The target is UPF0235 protein EHM65_02660, from Bacteria.

Target sequence: MHLRVKVVPKSSRSELAGIMADGTLKAKVQAPPERGKANAELCALLAKHLGIRPRDVVILSGETSPLKQVRISRQFR

Starting minibinder: SMKEELKRLIDEYLKLLRKGVREKVGTPEAEREFEEFEKITYALHEKLNLSALLMLMHIVRSKMKKHGFSQEALDAVDRVKTKIEKMIAAQ

Co-folded model of the target and the binder:
């Protein structure tokens, strides 16, 4: 399963903020954007909501960009 | 067909959502938020973007819980989600 995600770093709390009409998932993370910290928190956030492991969430592109392509390698509930 | 079954499932989902909004949501801001969820649901359905649709349903479920929707309403939404998940798996 593939999703396009827009990440908002340095937020007051970590949360999924919604889906835009074009299918882009908006995700807020507390971590700063540097050195993959926001990416790690994004993977943990998605895994928590989907009931899967963070390693089952893979960033395919946009690792250094707020707009990312993400793959979910397991089915979720 | 899959298009017809998905339409039926979306209609069932939105009917459950509207009922819960009438019963539990009491502010104009929250009502507008749920109306926006409906608009996005139709847009994702039209494009057959099932992955984004399921993710939206996860987010909406969290919002339903925060607004005090009944466990019965949450369970009903979960049943519709499961049917859509099965449709994705059948591809």
């Amino acid at each position: 399963m593939h999703l396009r995600v827009k990440v908002v770093p340095k937020s007051s709390r970590s949360e999924l903020a919604g889906i835009m009409a074009d299918g882009t998932l908006k995700a807020k993370v507390q971590a700063p954007p540097e050195r993959g910290k926001a990416n790690a928190e994004l993977c943990a956030l998605l895994a928590k909501h989907l009931g899967i492991r963070p390693r089952d969430v893979v960033i395919l592109s946009g690792e250094t960009s707020p707009l990312k392509q993400v793959r979910i390698s397991r089915q979720f509930r | 067909s899959m298009k017809e079954e998905l339409k039926r499932l979306i209609d069932e989902y939105l009917k459950l959502l509207r009922k819960g909004v009438r019963e539990k949501v009491g502010t104009p801001e929250a009502e507008r938020e749920f109306e926006e969820f409906e608009k996005i649901t139709y847009a994702l359905h039209e494009k057959l973007n099932l992955s984004a649709l399921l993710m939206l349903m996860h987010i909406v479920r969290s919002k339903m819980k925060k607004h005090g929707f009944s466990q019965e309403a949450l369970d009903a939404v979960d049943r519709v989600k499961t049917k859509i998940e099965k449709m994705i798996a059948a591809q």

All structures and binding effects described here are computed, not measured.

## Variant 1: p.His58Leu

Binder His58, in helix 3, rests against target Leu50, Phe76 and Arg77 and hydrogen-bonds to the Arg77 backbone. With leucine here, the design ranks higher and becomes the reference for the next comparison. Leu58 trades those contacts for target His49, while binder Glu85 reaches target Phe76. This largely hydrophobic patch may suit a nonpolar side chain better than histidine.

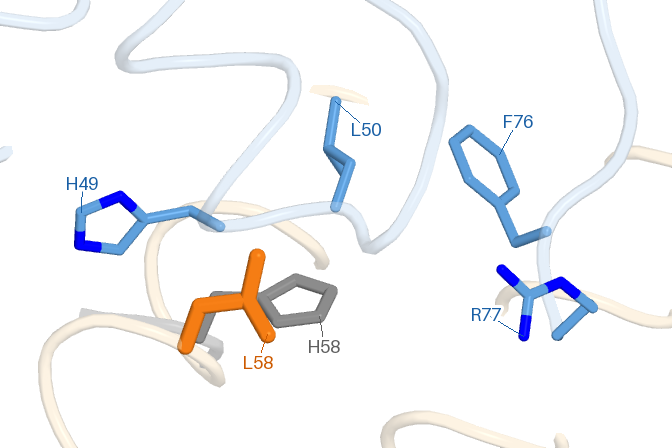
Position 58 in p.His58Leu, with the old side chain gray, the new one orange, and target His49, Leu50, Phe76 and Arg77 blue. In every panel, a dashed line is a polar contact in that particular model; the text follows the consensus of the predictions, so the two can differ.

## Variant 2: p.Ile88Ala

In binder helix 4, Ile88 contacts target Phe76. Predicted affinity is much lower with alanine. Ala88 makes no lasting contact, and binder Met55 loses target Leu25. A methyl group is probably too short to reach the aromatic ring.

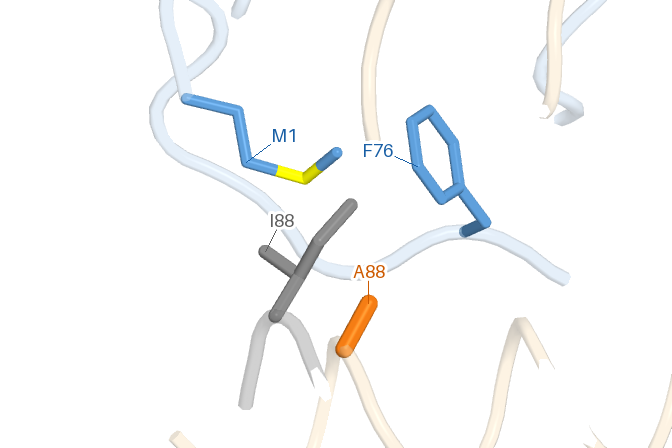
The p.Ile88Ala substitution beside target Met1 and Phe76.

## Variant 3: p.Met55Leu, p.Lys81Tyr, p.Glu85Trp

Binder Met55 sits against target Leu3, Leu25 and Leu50, while in helix 4 Lys81 grazes target Arg77 and Glu85 meets target Phe76. The combination is far inferior by the score. No reliable binding pose emerges. Branched leucine might fit the hydrophobic cluster less well than flexible methionine, but any of the substitutions could be responsible.

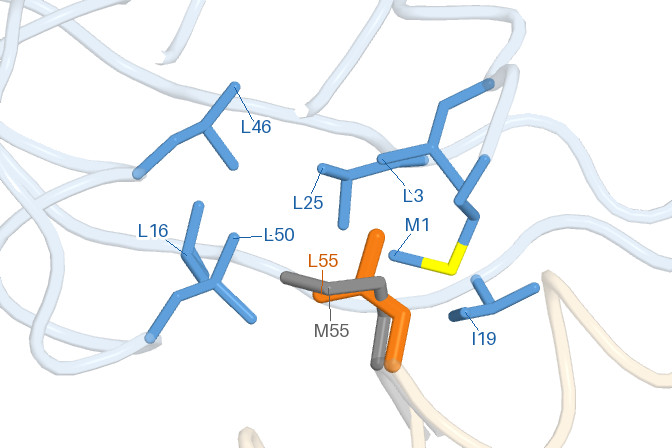
The p.Met55Leu site among target residues including Leu3, Leu25 and Leu50.

## Variant 4: p.Ile88Arg

Binder Ile88, the neighbor of target Phe76, now becomes long and charged. This is predicted to be severely damaging, and the binder cannot be placed with confidence. Together with the alanine result, it suggests that the position needs hydrophobic bulk.

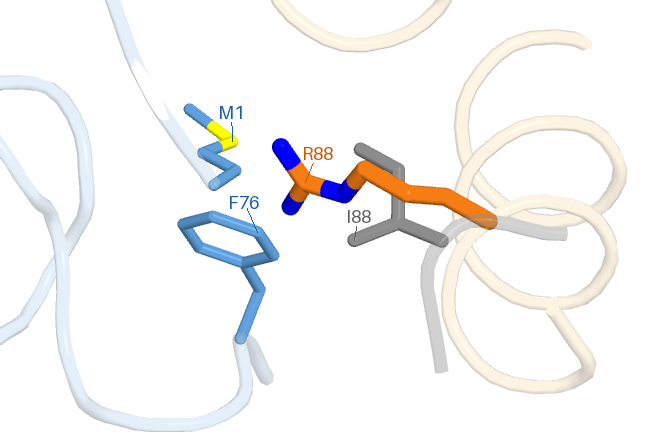
The p.Ile88Arg variant laid onto the reference pose, with target Met1 and Phe76.

## Variant 5: p.Ala52Ile

Ala52, in binder helix 3, lies against target Gly23. The isoleucine variant ranks far lower, and its pose is uncertain. Glycine allows a close approach to the target backbone, which probably leaves no room for a large, branched side chain.

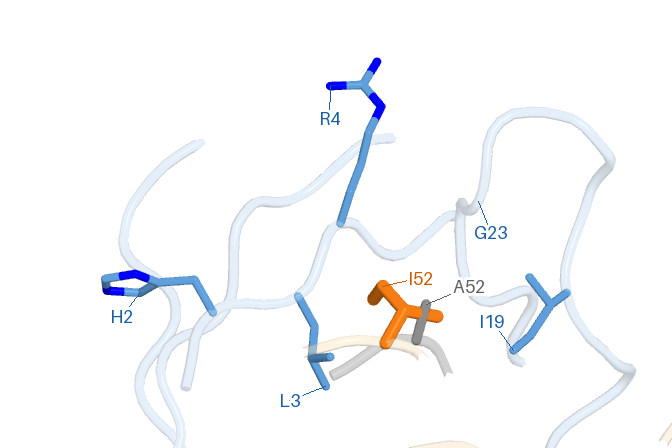
The p.Ala52Ile site, with target residues including Leu3, Ile19 and Gly23.

## Variant 6: p.Leu56Ile

Binder Leu56, in helix 3, contacts target Ile19. With its isomer in place, the design is predicted to bind much worse. There is no dependable pose to inspect, but branching at the beta carbon may crowd the contact or suit the helix poorly.

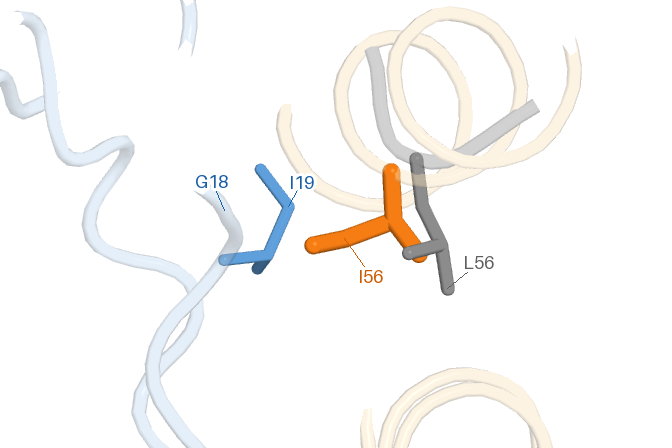
The p.Leu56Ile variant superimposed on the reference pose, near target Gly18 and Ile19.

## Variant 7: p.Ser51Asp

Ser51, in binder helix 3, touches target Met1 and Leu3 and hydrogen-bonds to the backbone of target His2. Aspartate is predicted to be advantageous and joins Leu58 in the reference. It keeps the Met1 contact and the hydrogen bond but drops Leu3, while binder Leu58 and Glu85 ease away from target His49 and Phe76. The carboxylate may be a better hydrogen-bond acceptor, although the contacts alone do not explain the gain.

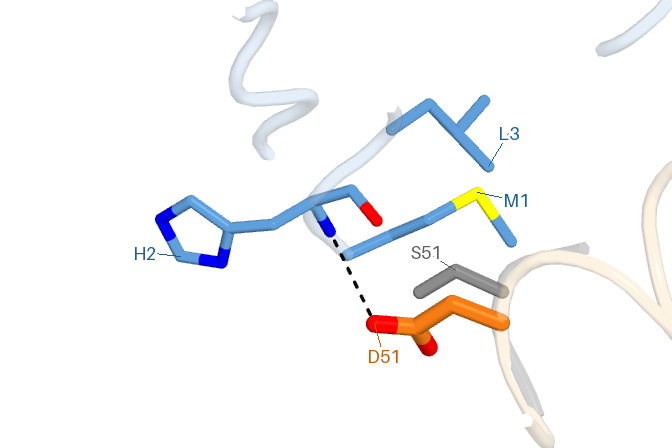
The p.Ser51Asp substitution next to target Met1, His2 and Leu3.

## Variant 8: p.Leu54Val, p.Leu58Phe, p.Lys63Ile

Along binder helix 3, Leu54 contacts target Met1, Leu58 grazes target His49 and Leu50, and Lys63 brushes target Glu15 and Leu16. Predicted affinity is far lower for this set. Val54 keeps Met1 and Phe58 meets Leu50, but Ile63 has no steady partner, and binder Ala52 and Ile59 lose target Gly23 and Gly18. The helix may sit less snugly, though no single substitution can be blamed.

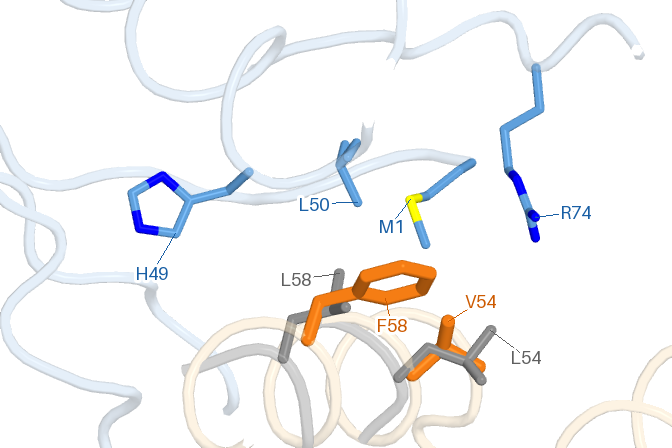
The p.Leu58Phe and p.Leu54Val sites with target Met1, His49, Leu50 and Arg74.

## Variant 9: p.Leu54Met, p.Leu58Gln

Binder Leu54 again starts on target Met1, and Leu58 at the edge of target His49 and Leu50. The pair is predicted to be tolerated, and the reference stays. Met54 touches target Met1 and Phe76, and Gln58 touches target Leu50 and Phe76, so added contacts need not raise the ranking.

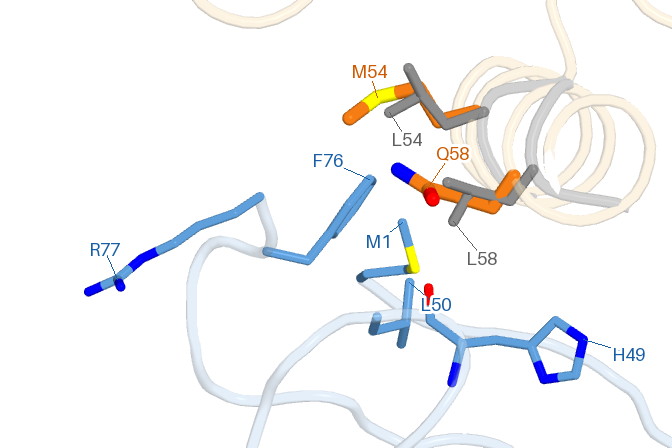
The p.Leu54Met and p.Leu58Gln sites facing target residues including Met1, Leu50 and Phe76.

## Variant 10: p.Ala43Val, p.Leu44Phe, p.Lys63Arg

In binder helix 2, Ala43 skims target Ala21, and Leu44 skims target Ile19, Met20, Ala21 and Gly23. Binder Lys63 lightly touches target Glu15 and Leu16. This variant ranks far below the reference and yields no trustworthy pose. Extra bulk on helix 2 could crowd the target, but its effect cannot be separated from that of the arginine.

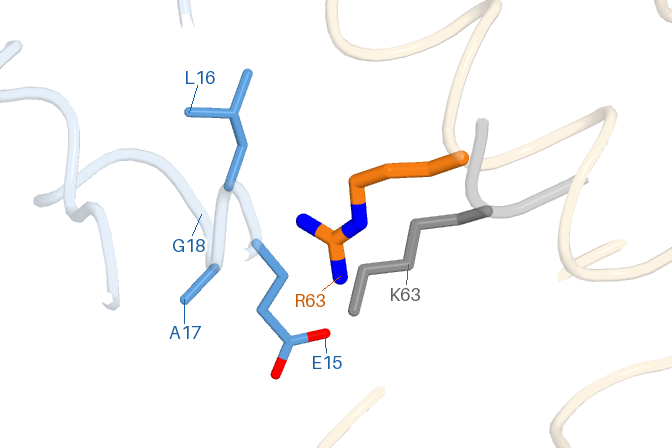
The p.Lys63Arg site alongside target Glu15, Leu16, Ala17 and Gly18.

## Variant 11: p.Leu56Gln

A polar amide replaces binder Leu56 against target Ile19. Predicted affinity is about the same, so the reference is kept. Gln56 still contacts Ile19, which gains binder Leu44 as a neighbor and loses binder Ile59. Unlike isoleucine, glutamine is unbranched at the beta carbon, which may be why it fits.

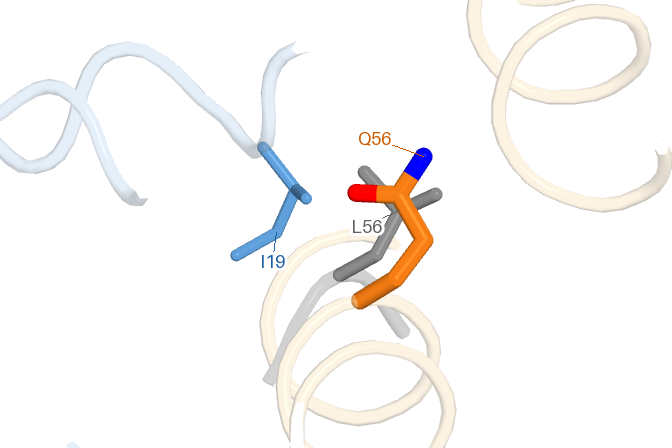
The p.Leu56Gln substitution against target Ile19.

## Variant 12: p.Leu56Met

The same binder leucine on target Ile19 becomes methionine. The variant ranks about level with the reference and is not carried forward. Met56 keeps the contact and binder Leu44 joins it. Shape seems to matter more than polarity at position 56.

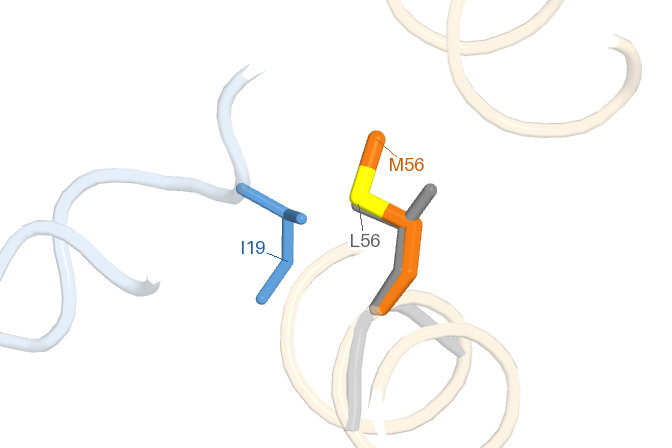
Target Ile19 and the p.Leu56Met substitution.

## Variant 13: p.Ile40Met

Ile40, in binder helix 2, covers target Ile19, Met20 and Ala21. Methionine is inferior by the score. It touches the same residues, so the contacts do not explain the drop, though ordering a longer, flexible chain may carry a cost.

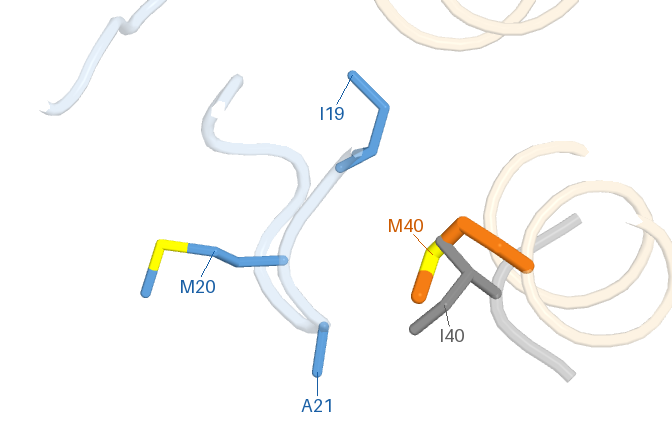
The p.Ile40Met site with target Ile19, Met20 and Ala21.

## Variant 14: p.Ser62Ala

Ser62, in binder helix 3, only just reaches target His49. Alanine is predicted to be tolerated, leaving the reference unchanged. Ala62 has no persistent contact, suggesting that the hydroxyl contributes little.

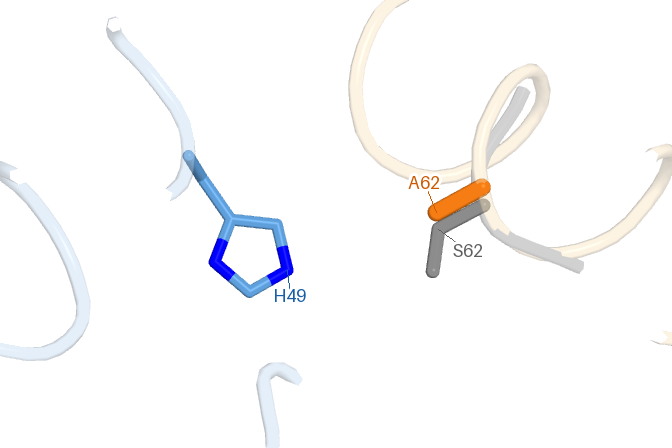
The p.Ser62Ala substitution near target His49.

## Variant 15: p.Leu56Gln, p.Leu58Phe, p.Ser62Ala

Binder Leu56 rests on target Ile19, Leu58 brushes target His49 and Leu50, and Ser62 grazes that same histidine. This variant is predicted to bind better, and all three substitutions enter the reference.

Gln56 now hydrogen-bonds to the Ile19 backbone while still lying against that residue. Phe58 contacts target Leu50 and Phe76, and Ala62 stays marginal. Binder Leu44 and Met55 also gain target Ile19 and Leu46, respectively. Since Gln56 and Ala62 are each neutral alone, the aromatic ring on a hydrophobic patch is a plausible contributor. However, Phe58 is never tested alone and also appears in variant 8, so the benefit may depend on the combination.

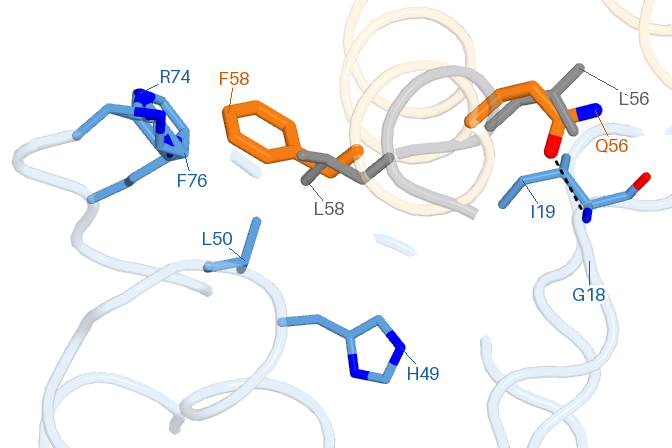
The p.Leu58Phe and p.Leu56Gln sites, with target residues including Ile19, Leu50 and Phe76.

## Variant 16: p.Asp51Pro

Binder Asp51 touches target Met1 and hydrogen-bonds to the target His2 backbone. Proline is predicted to be damaging. It keeps Met1 but loses the hydrogen bond, and the bond from binder Gln56 to target Ile19 goes too, as does the contact of binder Met55 with target Leu46. Binder Leu54 and Glu85 gain target Phe76, which apparently cannot make up for these losses.

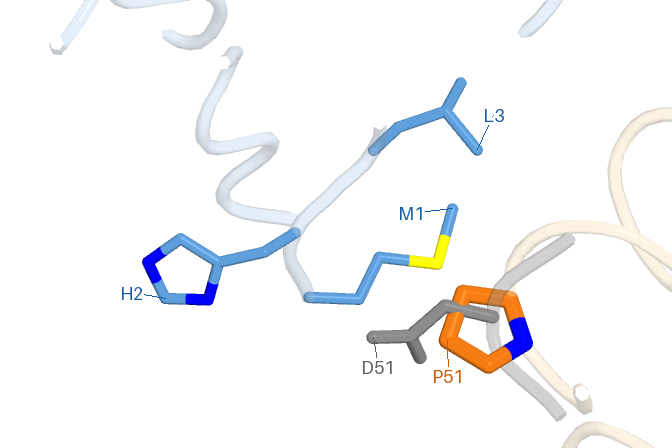
The p.Asp51Pro substitution beside target Met1, His2 and Leu3.

## Variant 17: p.Ile40Ser, p.Lys86Glu

Binder Ile40 lies over target Ile19, Met20 and Ala21, whereas Lys86 in helix 4 has no regular target partner. The ranking is essentially unchanged, and neither substitution is kept. Ser40 touches Met20 and hydrogen-bonds to the Ile19 backbone. Binder Phe37 and Ala43 reach target Gly18 and Ala21, and binder Lys63 bonds to the target Leu16 backbone. These gains may offset the lost hydrophobic bulk.

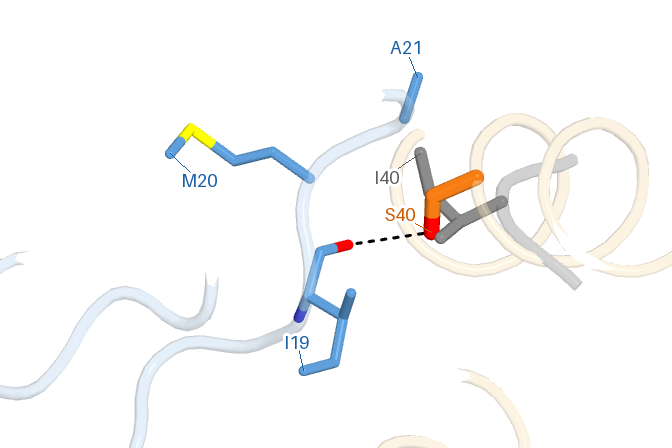
The p.Ile40Ser site opposite target Ile19, Met20 and Ala21.

## Variant 18: p.Ala62Phe, p.Glu85Arg

Binder Ala62 and Glu85 make only glancing contact with target His49 and Arg74, respectively. The pair is superior by the score and is kept. Phe62 lies against target Lys48 and His49, Arg85 meets target Phe76, and binder Met55 adds target Met1. The ring may cover unused surface, while arginine can lay its long side chain against an aromatic group. Neither effect is isolated.

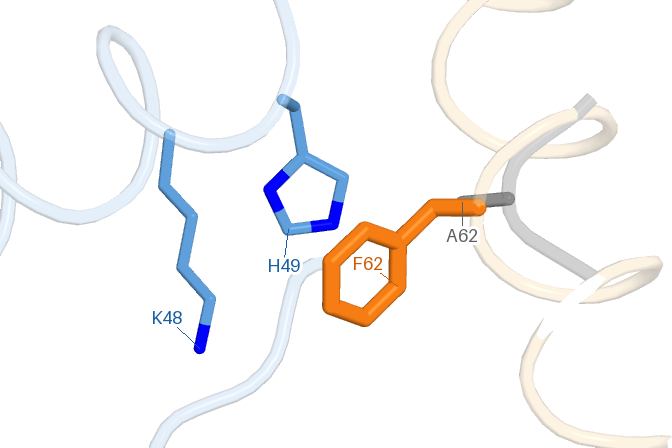
The p.Ala62Phe substitution with target Lys48 and His49.

## The resulting design

Variant 18 is the best overall and ranks far higher than the start. It carries p.Ser51Asp, p.Leu56Gln, p.His58Phe, p.Ser62Phe and p.Glu85Arg, and its interface is predicted with confidence.

Final sequence: SMKEELKRLIDEYLKLLRKGVREKVGTPEAEREFEEFEKITYALHEKLNLDALLMQMFIVRFKMKKHGFSQEALDAVDRVKTKIRKMIAAQ

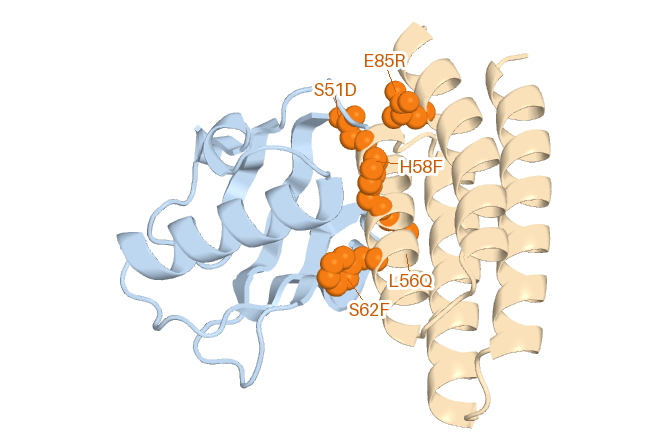
The whole final complex, with the target pale blue, the binder pale orange and side chains that differ from the start as orange spheres.

The predictions favor a hydrophobic face on binder helix 3. Met55 sits among target Met1, Leu3, Ile19, Leu46 and Leu50, flanked by binder Leu54, Phe58 and Ile59. Around that core, they favor side chains that hydrogen-bond to the target backbone: Asp51 to target His2 and, in combination, Gln56 to target Ile19. Binder Phe62 and Arg85 are favored as a pair, and the retained Lys63 forms a modelled salt bridge with target Glu15. On helix 2, binder Ile40 and Leu44 cover target Ile19.

The predictions also favor keeping binder position 52 small and position 88 large and hydrophobic. They argue against isoleucine at 56, proline at 51 and methionine at 40. Leucine at 55, valine at 54 and extra bulk at 43 and 44 deserve caution too, although the evidence against them comes only from combined substitutions.